# Exploring a minibinder against a Purpureocillium C6 transcription factor

The target is a C6 transcription factor from Purpureocillium, possibly a single domain of it.

Target sequence: MVEAREVDLDRSLTFSLFAQRGAFTGFHVDSPDATWVCLEWGLKLWIFATDTNESEMVKFTDEGDNWVPDSVIAIVLEPGDTLIMPSAQLLPHAVLTLADSRMTGGMFMDALRILESIEKLLWISIRPSVSNEPIPLQLLRGWSHLRKLFYDRNQSTTDRARFEKITGLLRENLSCQCAVSG

Starting binder: MKILILQFLDEDLNVLQSVDVEIPDSIDLSEFGDEIYENEGKKYIFYPRIEVNEDGDLKVNIVIKKKN

Predicted complex (target, then binder):
Amino acid sequence: MVEAREVDLDRSLTFSLFAQRGAFTGFHVDSPDATWVCLEWGLKLWIFATDTNESEMVKFTDEGDNWVPDSVIAIVLEPGDTLIMPSAQLLPHAVLTLADSRMTGGMFMDALRILESIEKLLWISIRPSVSNEPIPLQLLRGWSHLRKLFYDRNQSTTDRARFEKITGLLRENLSCQCAVSG
Amino acid sequence: MKILILQFLDEDLNVLQSVDVEIPDSIDLSEFGDEIYENEGKKYIFYPRIEVNEDGDLKVNIVIKKKN
Repeated sequence: MVEAREVDLDRSLTFSLFAQRGAFTGFHVDSPDATWVCLEWGLKLWIFATDTNESEMVKFTDEGDNWVPDSVIAIVLEPGDTLIMPSAQLLPHAVLTLADSRMTGGMFMDALRILESIEKLLWISIRPSVSNEPIPLQLLRGWSHLRKLFYDRNQSTTDRARFEKITGLLRENLSCQCAVSG
Repeated sequence: MKILILQFLDEDLNVLQSVDVEIPDSIDLSEFGDEIYENEGKKYIFYPRIEVNEDGDLKVNIVIKKKN
């Protein structure tokens, strides 16, 4: 189902996915920001990179989904489990499907961390190798509402200037990705 | 609780990374078989293999293999 909201604080893009046993999705970060997933049936292993530094992020950018991090943790998702990968964190992860699975999920942005979230999004916008999907065009339709939410909570002239600089650069980068409906 | 050993291997079966994962005893992986997954756009083959070591721990190997 396509999420059509343009004025919502939590910009949710919902999805439903099927994966066969043995499917492996290599390390990537989600765009545009935060993701929740709920496993309906099956069994999945979620693998997270930990303790990453700048040199690791360069390797990730260069190698994409073939990158094997120096440090990892893993968790098992069972039916009924919900995993939340929070807003404003660059969180590389891989997924192994241990049994045929059905999963639902959605994407969101935390209104309290907007500046950090768009800084992360700018980082992703010029590194296509780190994400599986282009940044959703629905974000372009919601920029004025995002600005209002940020400005209502942040009176700092410096932070507002940073917000405008980042969003300007993001709009430039996204316009170069033109013409694909999401 | 039981232990699942997750390993990433190169094509020569050298361990690139390993992590232990605690899983509930109630999880039954008895029908988990060998599967090959090809990554679209690049010919990478991942070989998730389940082994049982002599202590009864489950081991899952993911082989990172480049194909040109």

All structures and binding effects here are computed estimates that only experiments could confirm.

## Round 1: G41S

What happens to binding in the G41S variant? It likely goes up. Neither glycine nor serine at this binder loop position makes steady contact with the target, so contacts do not explain the gain. Serine may help by restricting a flexible loop. The variant becomes the parent, the design on which further changes are made.

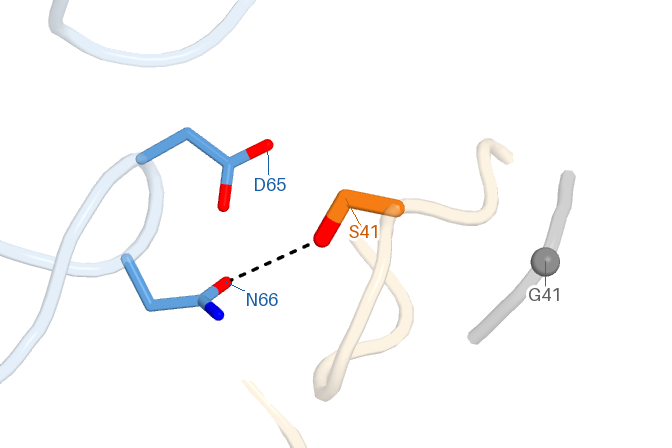
G41S near target D65 and N66, with the old binder overlaid on the new pose; old side chains are gray, new ones orange and target residues blue. Dashes in these pictures mark polar contacts in a single prediction; the text goes by what most predictions agree on, which may be fewer bonds.

## Round 2: Q17F and I50Q

Suppose someone claims that Q17F with I50Q makes a better binder. Would you agree? The prediction disagrees: it binds worse, and the parent stays.

On the binder's second strand, Q17 hydrogen-bonds to the backbone of target P69 and D70. Phenylalanine cannot make those side-chain bonds and instead lies against target F27, I47 and V72. The binder shifts, pulling its L6 away from target L45 and I47. Position 50, on the third strand, has no steady contact either way, though its change may contribute.

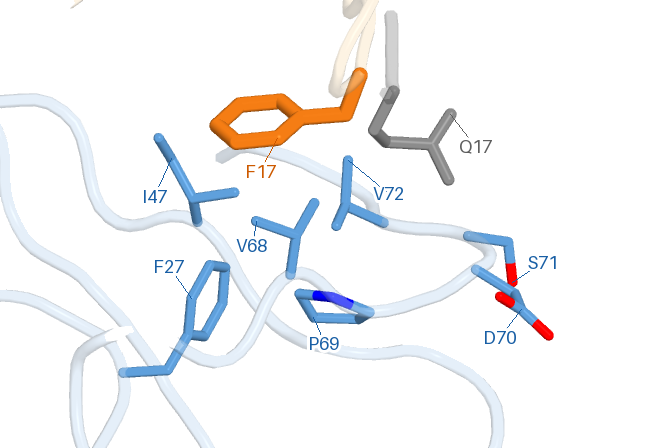
Q17F with target F27, I47 and V68 through V72.

## Round 3: F32M

Would you expect F32M to loosen the binder's hold? No, the predicted hold is about the same. In this binder loop, phenylalanine rests against target L98, whereas methionine leans on target R21. One greasy contact apparently substitutes for another, and the parent is kept.

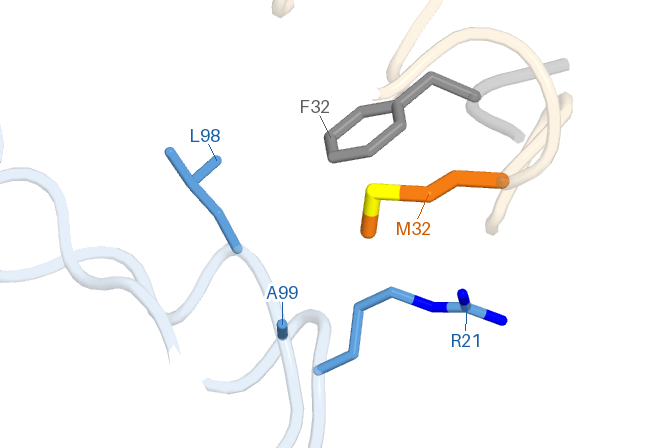
F32M with target R21, L98 and A99.

## Round 4: E35Y

What does E35Y do to binding? It likely stays put. The binder's loop glutamate only grazes target R21 in this parent, so there seems little to lose. Tyrosine settles against target G22 without evident benefit and is not adopted.

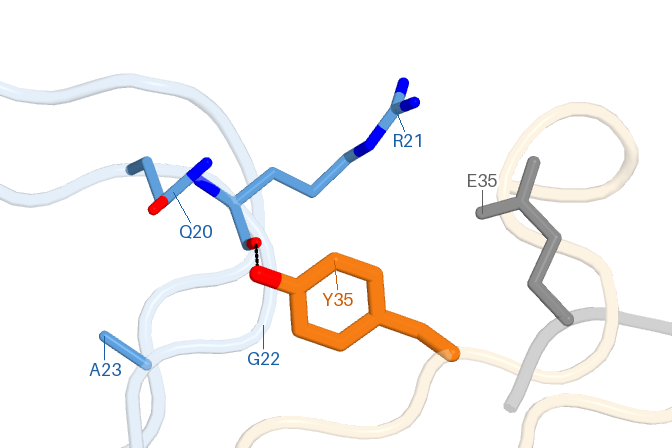
E35Y with target Q20, R21, G22 and A23.

## Round 5: K43D and I45V

Is it fair to say that K43D with I45V improves on the parent? Yes, it is predicted to bind better, and both changes carry forward.

Neither binder position, 43 in a loop or 45 on the third strand, steadily touches the target before or after. Elsewhere, binder E31 gains a salt bridge to target R21, while binder N39 and S41 gain hydrogen bonds to the target's F24 backbone and D65, respectively. Some packing against target I73 and E78 is lost. The pair may reposition the loop, but neither change can be credited alone.

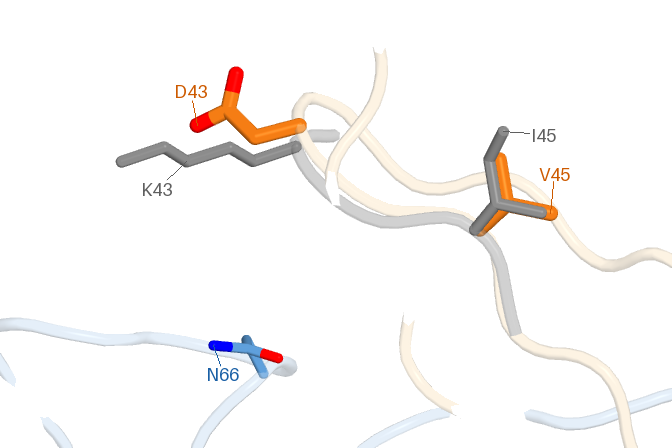
K43D and I45V with target N66.

## Round 6: Y37A and N39Q

Should Y37A with N39Q weaken the binder's grip? Yes, it loosens in the model, so the pair is dropped.

Both sit in a binder loop. Y37 hydrogen-bonds to target R21 and lies against R21 and G22, contacts that small alanine gives up. Glutamine at 39 still touches target A23 and F24 but loses asparagine's bonds to the G22 and F24 backbone, perhaps because it is too long. Either loss could matter.

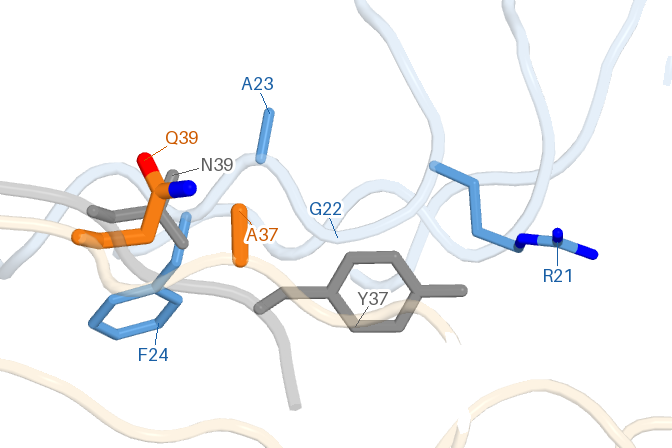
Y37A and N39Q with target R21, G22, A23 and F24.

## Round 7: Q17R and E35W

How does binding respond to Q17R with E35W? It likely goes down, and the parent stands.

Binder R17 keeps the backbone bonds to target P69 and D70 and adds a salt bridge to D70, though it leaves target V72. Tryptophan at 35 replaces a salt bridge to target R21 with simple packing, and binder E31 and Y37 also lose their polar links to that arginine. Disruption around R21 may outweigh the new charge pair.

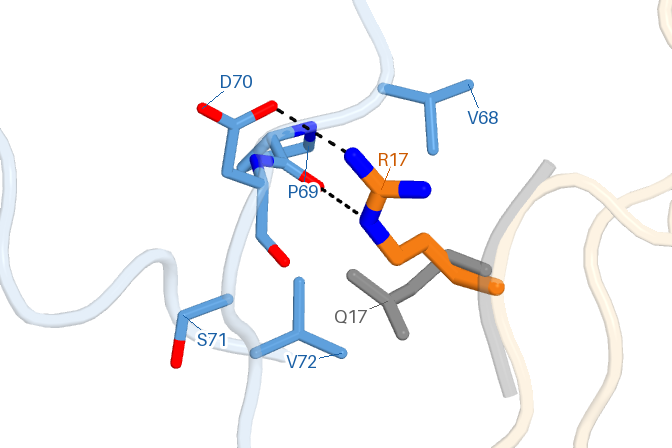
Q17R with target V68 through V72.

## Round 8: I62P

Would you accept the claim that I62P is a better binder? The model rejects it: predicted binding is far worse, and the change is discarded.

Binder I62, on the fourth strand, presses against target F24. Proline touches target L96 instead, and the binder shifts, separating its L6 from target L45 and its I23 from target V76. Proline lacks the backbone NH used in strand pairing, so it may distort the binder's sheet.

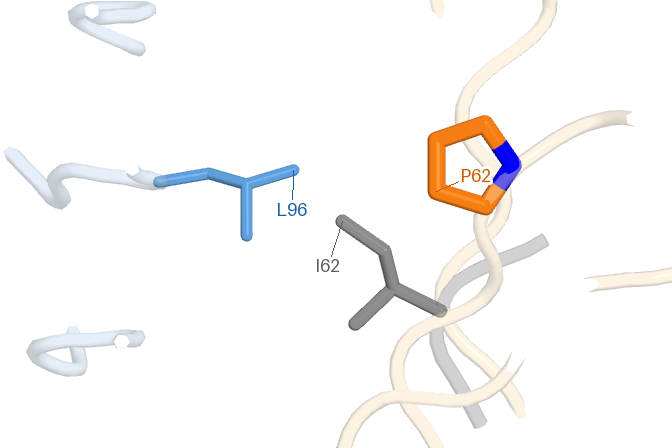
I62P with target L96, the old binder overlaid on the new pose.

## Round 9: L4K and V21A

Will L4K with V21A loosen the hold? No, it is computed to be roughly unchanged, and the parent remains.

Binder position 4, on the first strand, has no steady target contact here as leucine or lysine. On the second strand, alanine at 21 still reaches target A74. New packing on target I73, V76 and E78 may offset the loss of salt bridges to target R21.

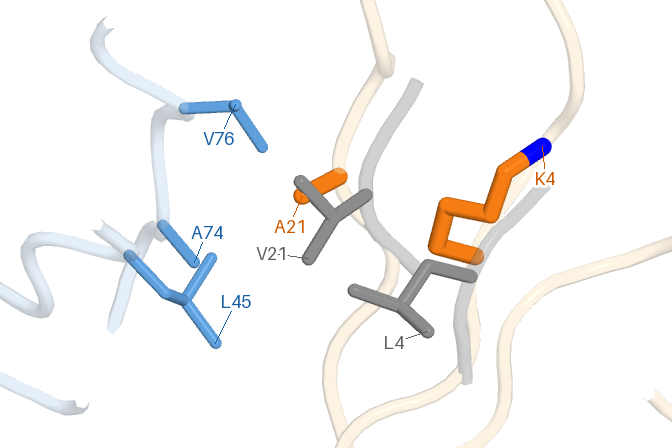
L4K and V21A with target L45, A74 and V76.

## Round 10: P24L and S41N

Where does binding go with P24L and S41N? It likely falls sharply, so neither is kept.

Both are binder loop positions. Leucine at 24 rests against target E78, which proline only brushed, but a hydrocarbon offers little to a carboxylate. Asparagine at 41 loses serine's hydrogen bond to target D65, and binder E31 loses its salt bridge to target R21. These losses are plausible causes, though the two changes cannot be separated.

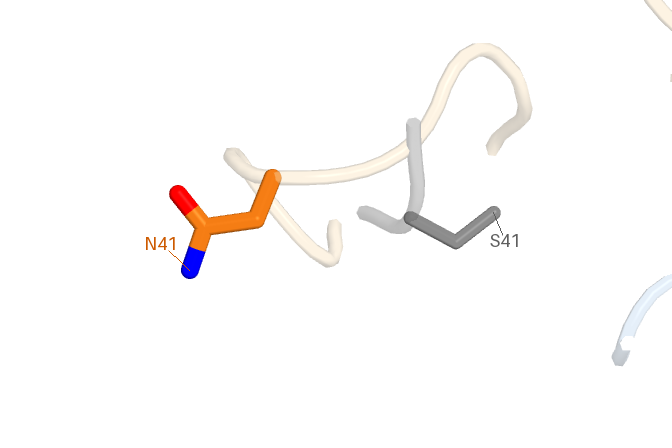
S41N with the old binder overlaid on the new pose and no target residue close enough to draw.

## Round 11: L6Y and I23K

Someone proposes that L6Y with I23K beats the parent. Do you agree? The prediction is far worse binding, with no reliable placement on the target, and the pair is dropped.

In the parent, first-strand L6 nestles against target L45 and I47, and second-strand I23 against target V76. Tyrosine may be too bulky for the first site, and lysine brings charge to the second, a greasy one. Without a trustworthy structure, these remain guesses.

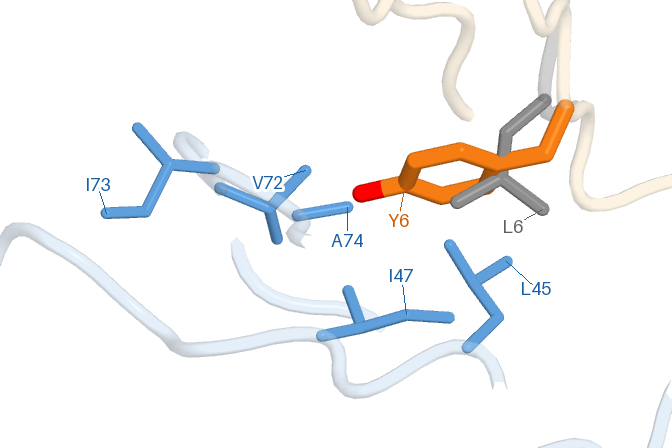
L6Y with target L45, I47, V72, I73 and A74.

## Round 12: P24S and D57Q

Would you expect P24S with D57Q to relax the grip? No, the modelled grip tightens greatly, and this becomes the parent.

Serine at binder position 24 only skims target E78, as proline did, and position 57, on the fourth strand, makes no steady contact either way. However, binder S26 now hydrogen-bonds to target E78, binder I27 lies against it, and binder I50 reaches target L96. Removing proline may let the loop settle, although D57Q could also contribute. The gain comes despite binder E31 and E35 losing their salt bridges to target R21.

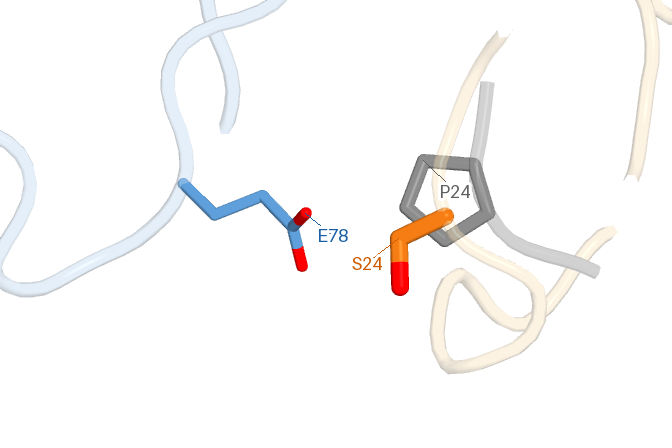
P24S with target E78.

## Round 13: I27V and I50V

What becomes of binding with I27V and I50V? It likely stays about level, and the parent is retained.

Each change removes one carbon. Binder V27, in a loop, keeps target L43 but lets go of E78. Binder V50 no longer reaches target L96 and L98, and binder V60 also leaves L96. These particular contacts appear dispensable.

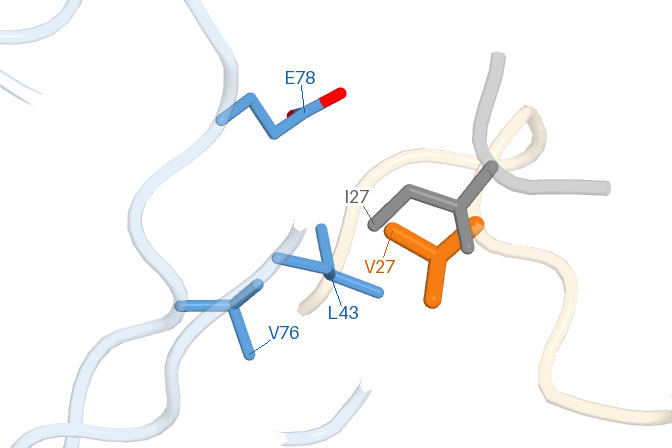
I27V with target L43, V76 and E78.

## Round 14: S26N and Y44E

Does the claim that S26N with Y44E binds better hold up? No, it is predicted to bind far worse and is set aside.

Asparagine at binder position 26 loses serine's hydrogen bond to target E78. On the third strand, glutamate at 44 gives up tyrosine's packing on target N66 and may be repelled by neighboring target D65. The binder's second strand also loses contacts with target V68, D70 and V72, so the effect spreads beyond the changed sites.

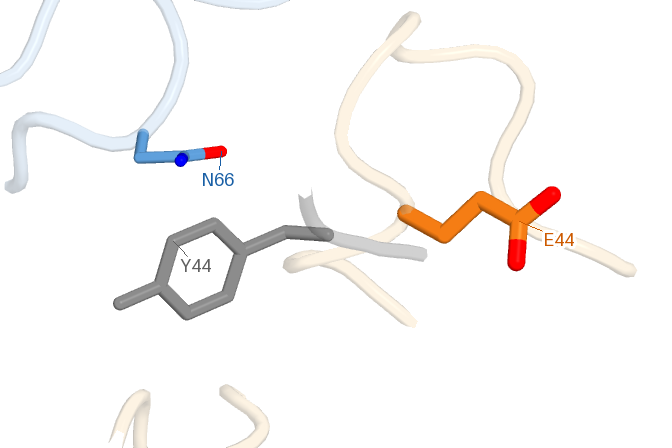
Y44E with target N66.

## Round 15: Y37D

Might Y37D loosen the hold? Yes, the predicted hold is far weaker, and tyrosine stays.

Aspartate might seem a natural partner for target R21, yet it touches only target G22, losing tyrosine's hydrogen bond and packing with the arginine. Binder N39 also loses contacts with target G22 and A23, and binder S41 its bond to target D65. This single change suggests that tyrosine's reach and ring support the whole loop, consistent with the round that included Y37A.

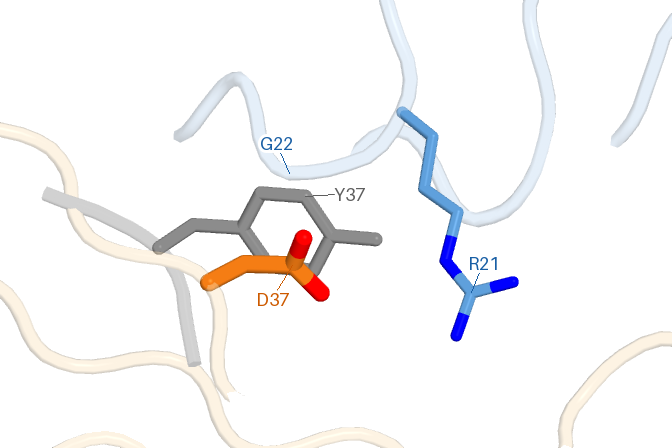
Y37D with target R21 and G22.

## Round 16: L6Q and Q17E

What happens to binding with L6Q and Q17E? It likely drops steeply, with no dependable bound structure, and the parent stays.

Glutamine puts a polar group where binder L6 meets greasy target L45 and I47. Glutamate at 17 lacks the amide NH₂ that can donate hydrogen bonds to the backbone of target P69 and D70, and it brings negative charge near D70. Either mismatch could be responsible.

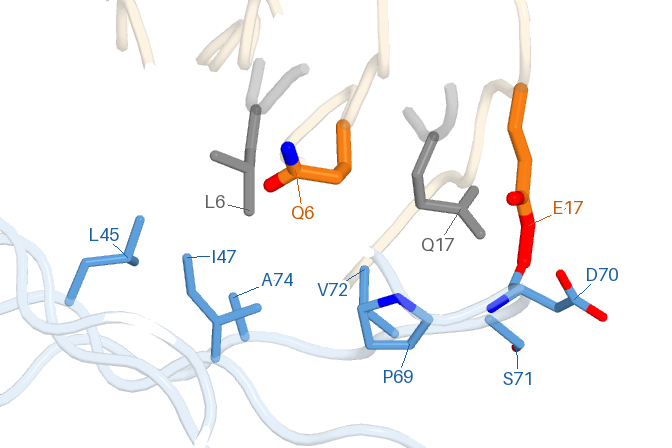
L6Q and Q17E with target L45, I47, P69 through V72, and A74.

## Round 17: E31D

Would you agree that E31D makes a better binder? The model finds it about equal, so it is not adopted. This binder loop residue hydrogen-bonds to target R21 through its backbone both before and after, which probably explains why shortening the side chain matters little.

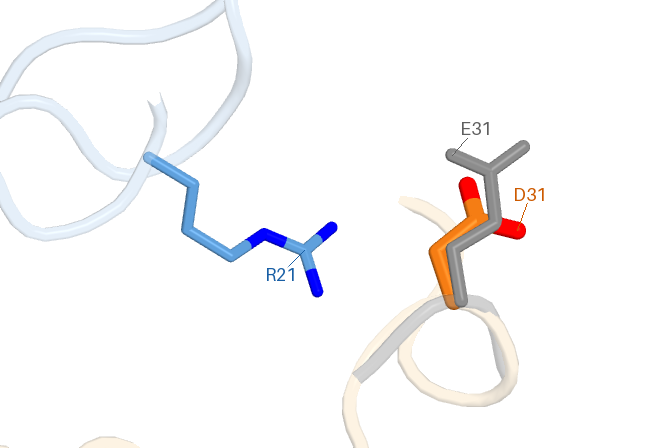
E31D with target R21.

## What the predictions favor against this target

The best design carries P24S, G41S, K43D, I45V and D57Q. It is predicted to bind far better than the starting binder, with a confidently modelled interface.

Final binder: MKILILQFLDEDLNVLQSVDVEISDSIDLSEFGDEIYENESKDYVFYPRIEVNEDGQLKVNIVIKKKN

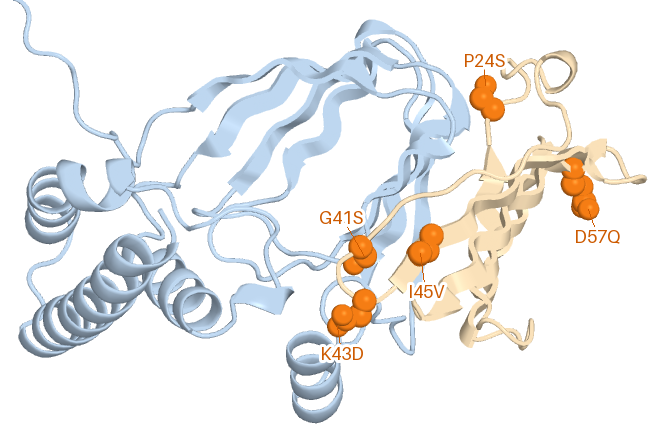
The final complex, with the target pale blue, the binder pale orange and side chains that differ from the start as orange spheres.

The predictions favor nonpolar strand residues over the target's greasy surface: binder L6 on target L45 and I47, binder I23 on target V76, and binder I62 on target F24. Binder F8 also covers target F24, F27, I47 and V68, and binder Y44 meets target N66, though F8 was never varied and Y44 only in a pair.

Around that surface, they favor neutral hydrogen-bonding side chains of suitable length. Binder Q17 meets the backbone of target P69 and D70, and binder N39 that of target G22 and F24. Binder S26 and S41 reach target E78 and D65, respectively. Most of this evidence comes from paired changes, while the case for binder Y37 against target R21 has a single change behind it. Salt bridges to R21 appear optional, and binder positions 4, 21, 27, 31, 32, 35 and 50 tolerate at least some substitution.

The predictions argue against proline at binder position 62 and aspartate at 37. More tentatively, they discourage bulky or polar replacements at 6, charge at 23 or 44, replacing glutamine at 17, and lengthening the residues at 26, 39 or 41. Positions with little or no target contact also deserve attention, since every predicted improvement here begins at such sites.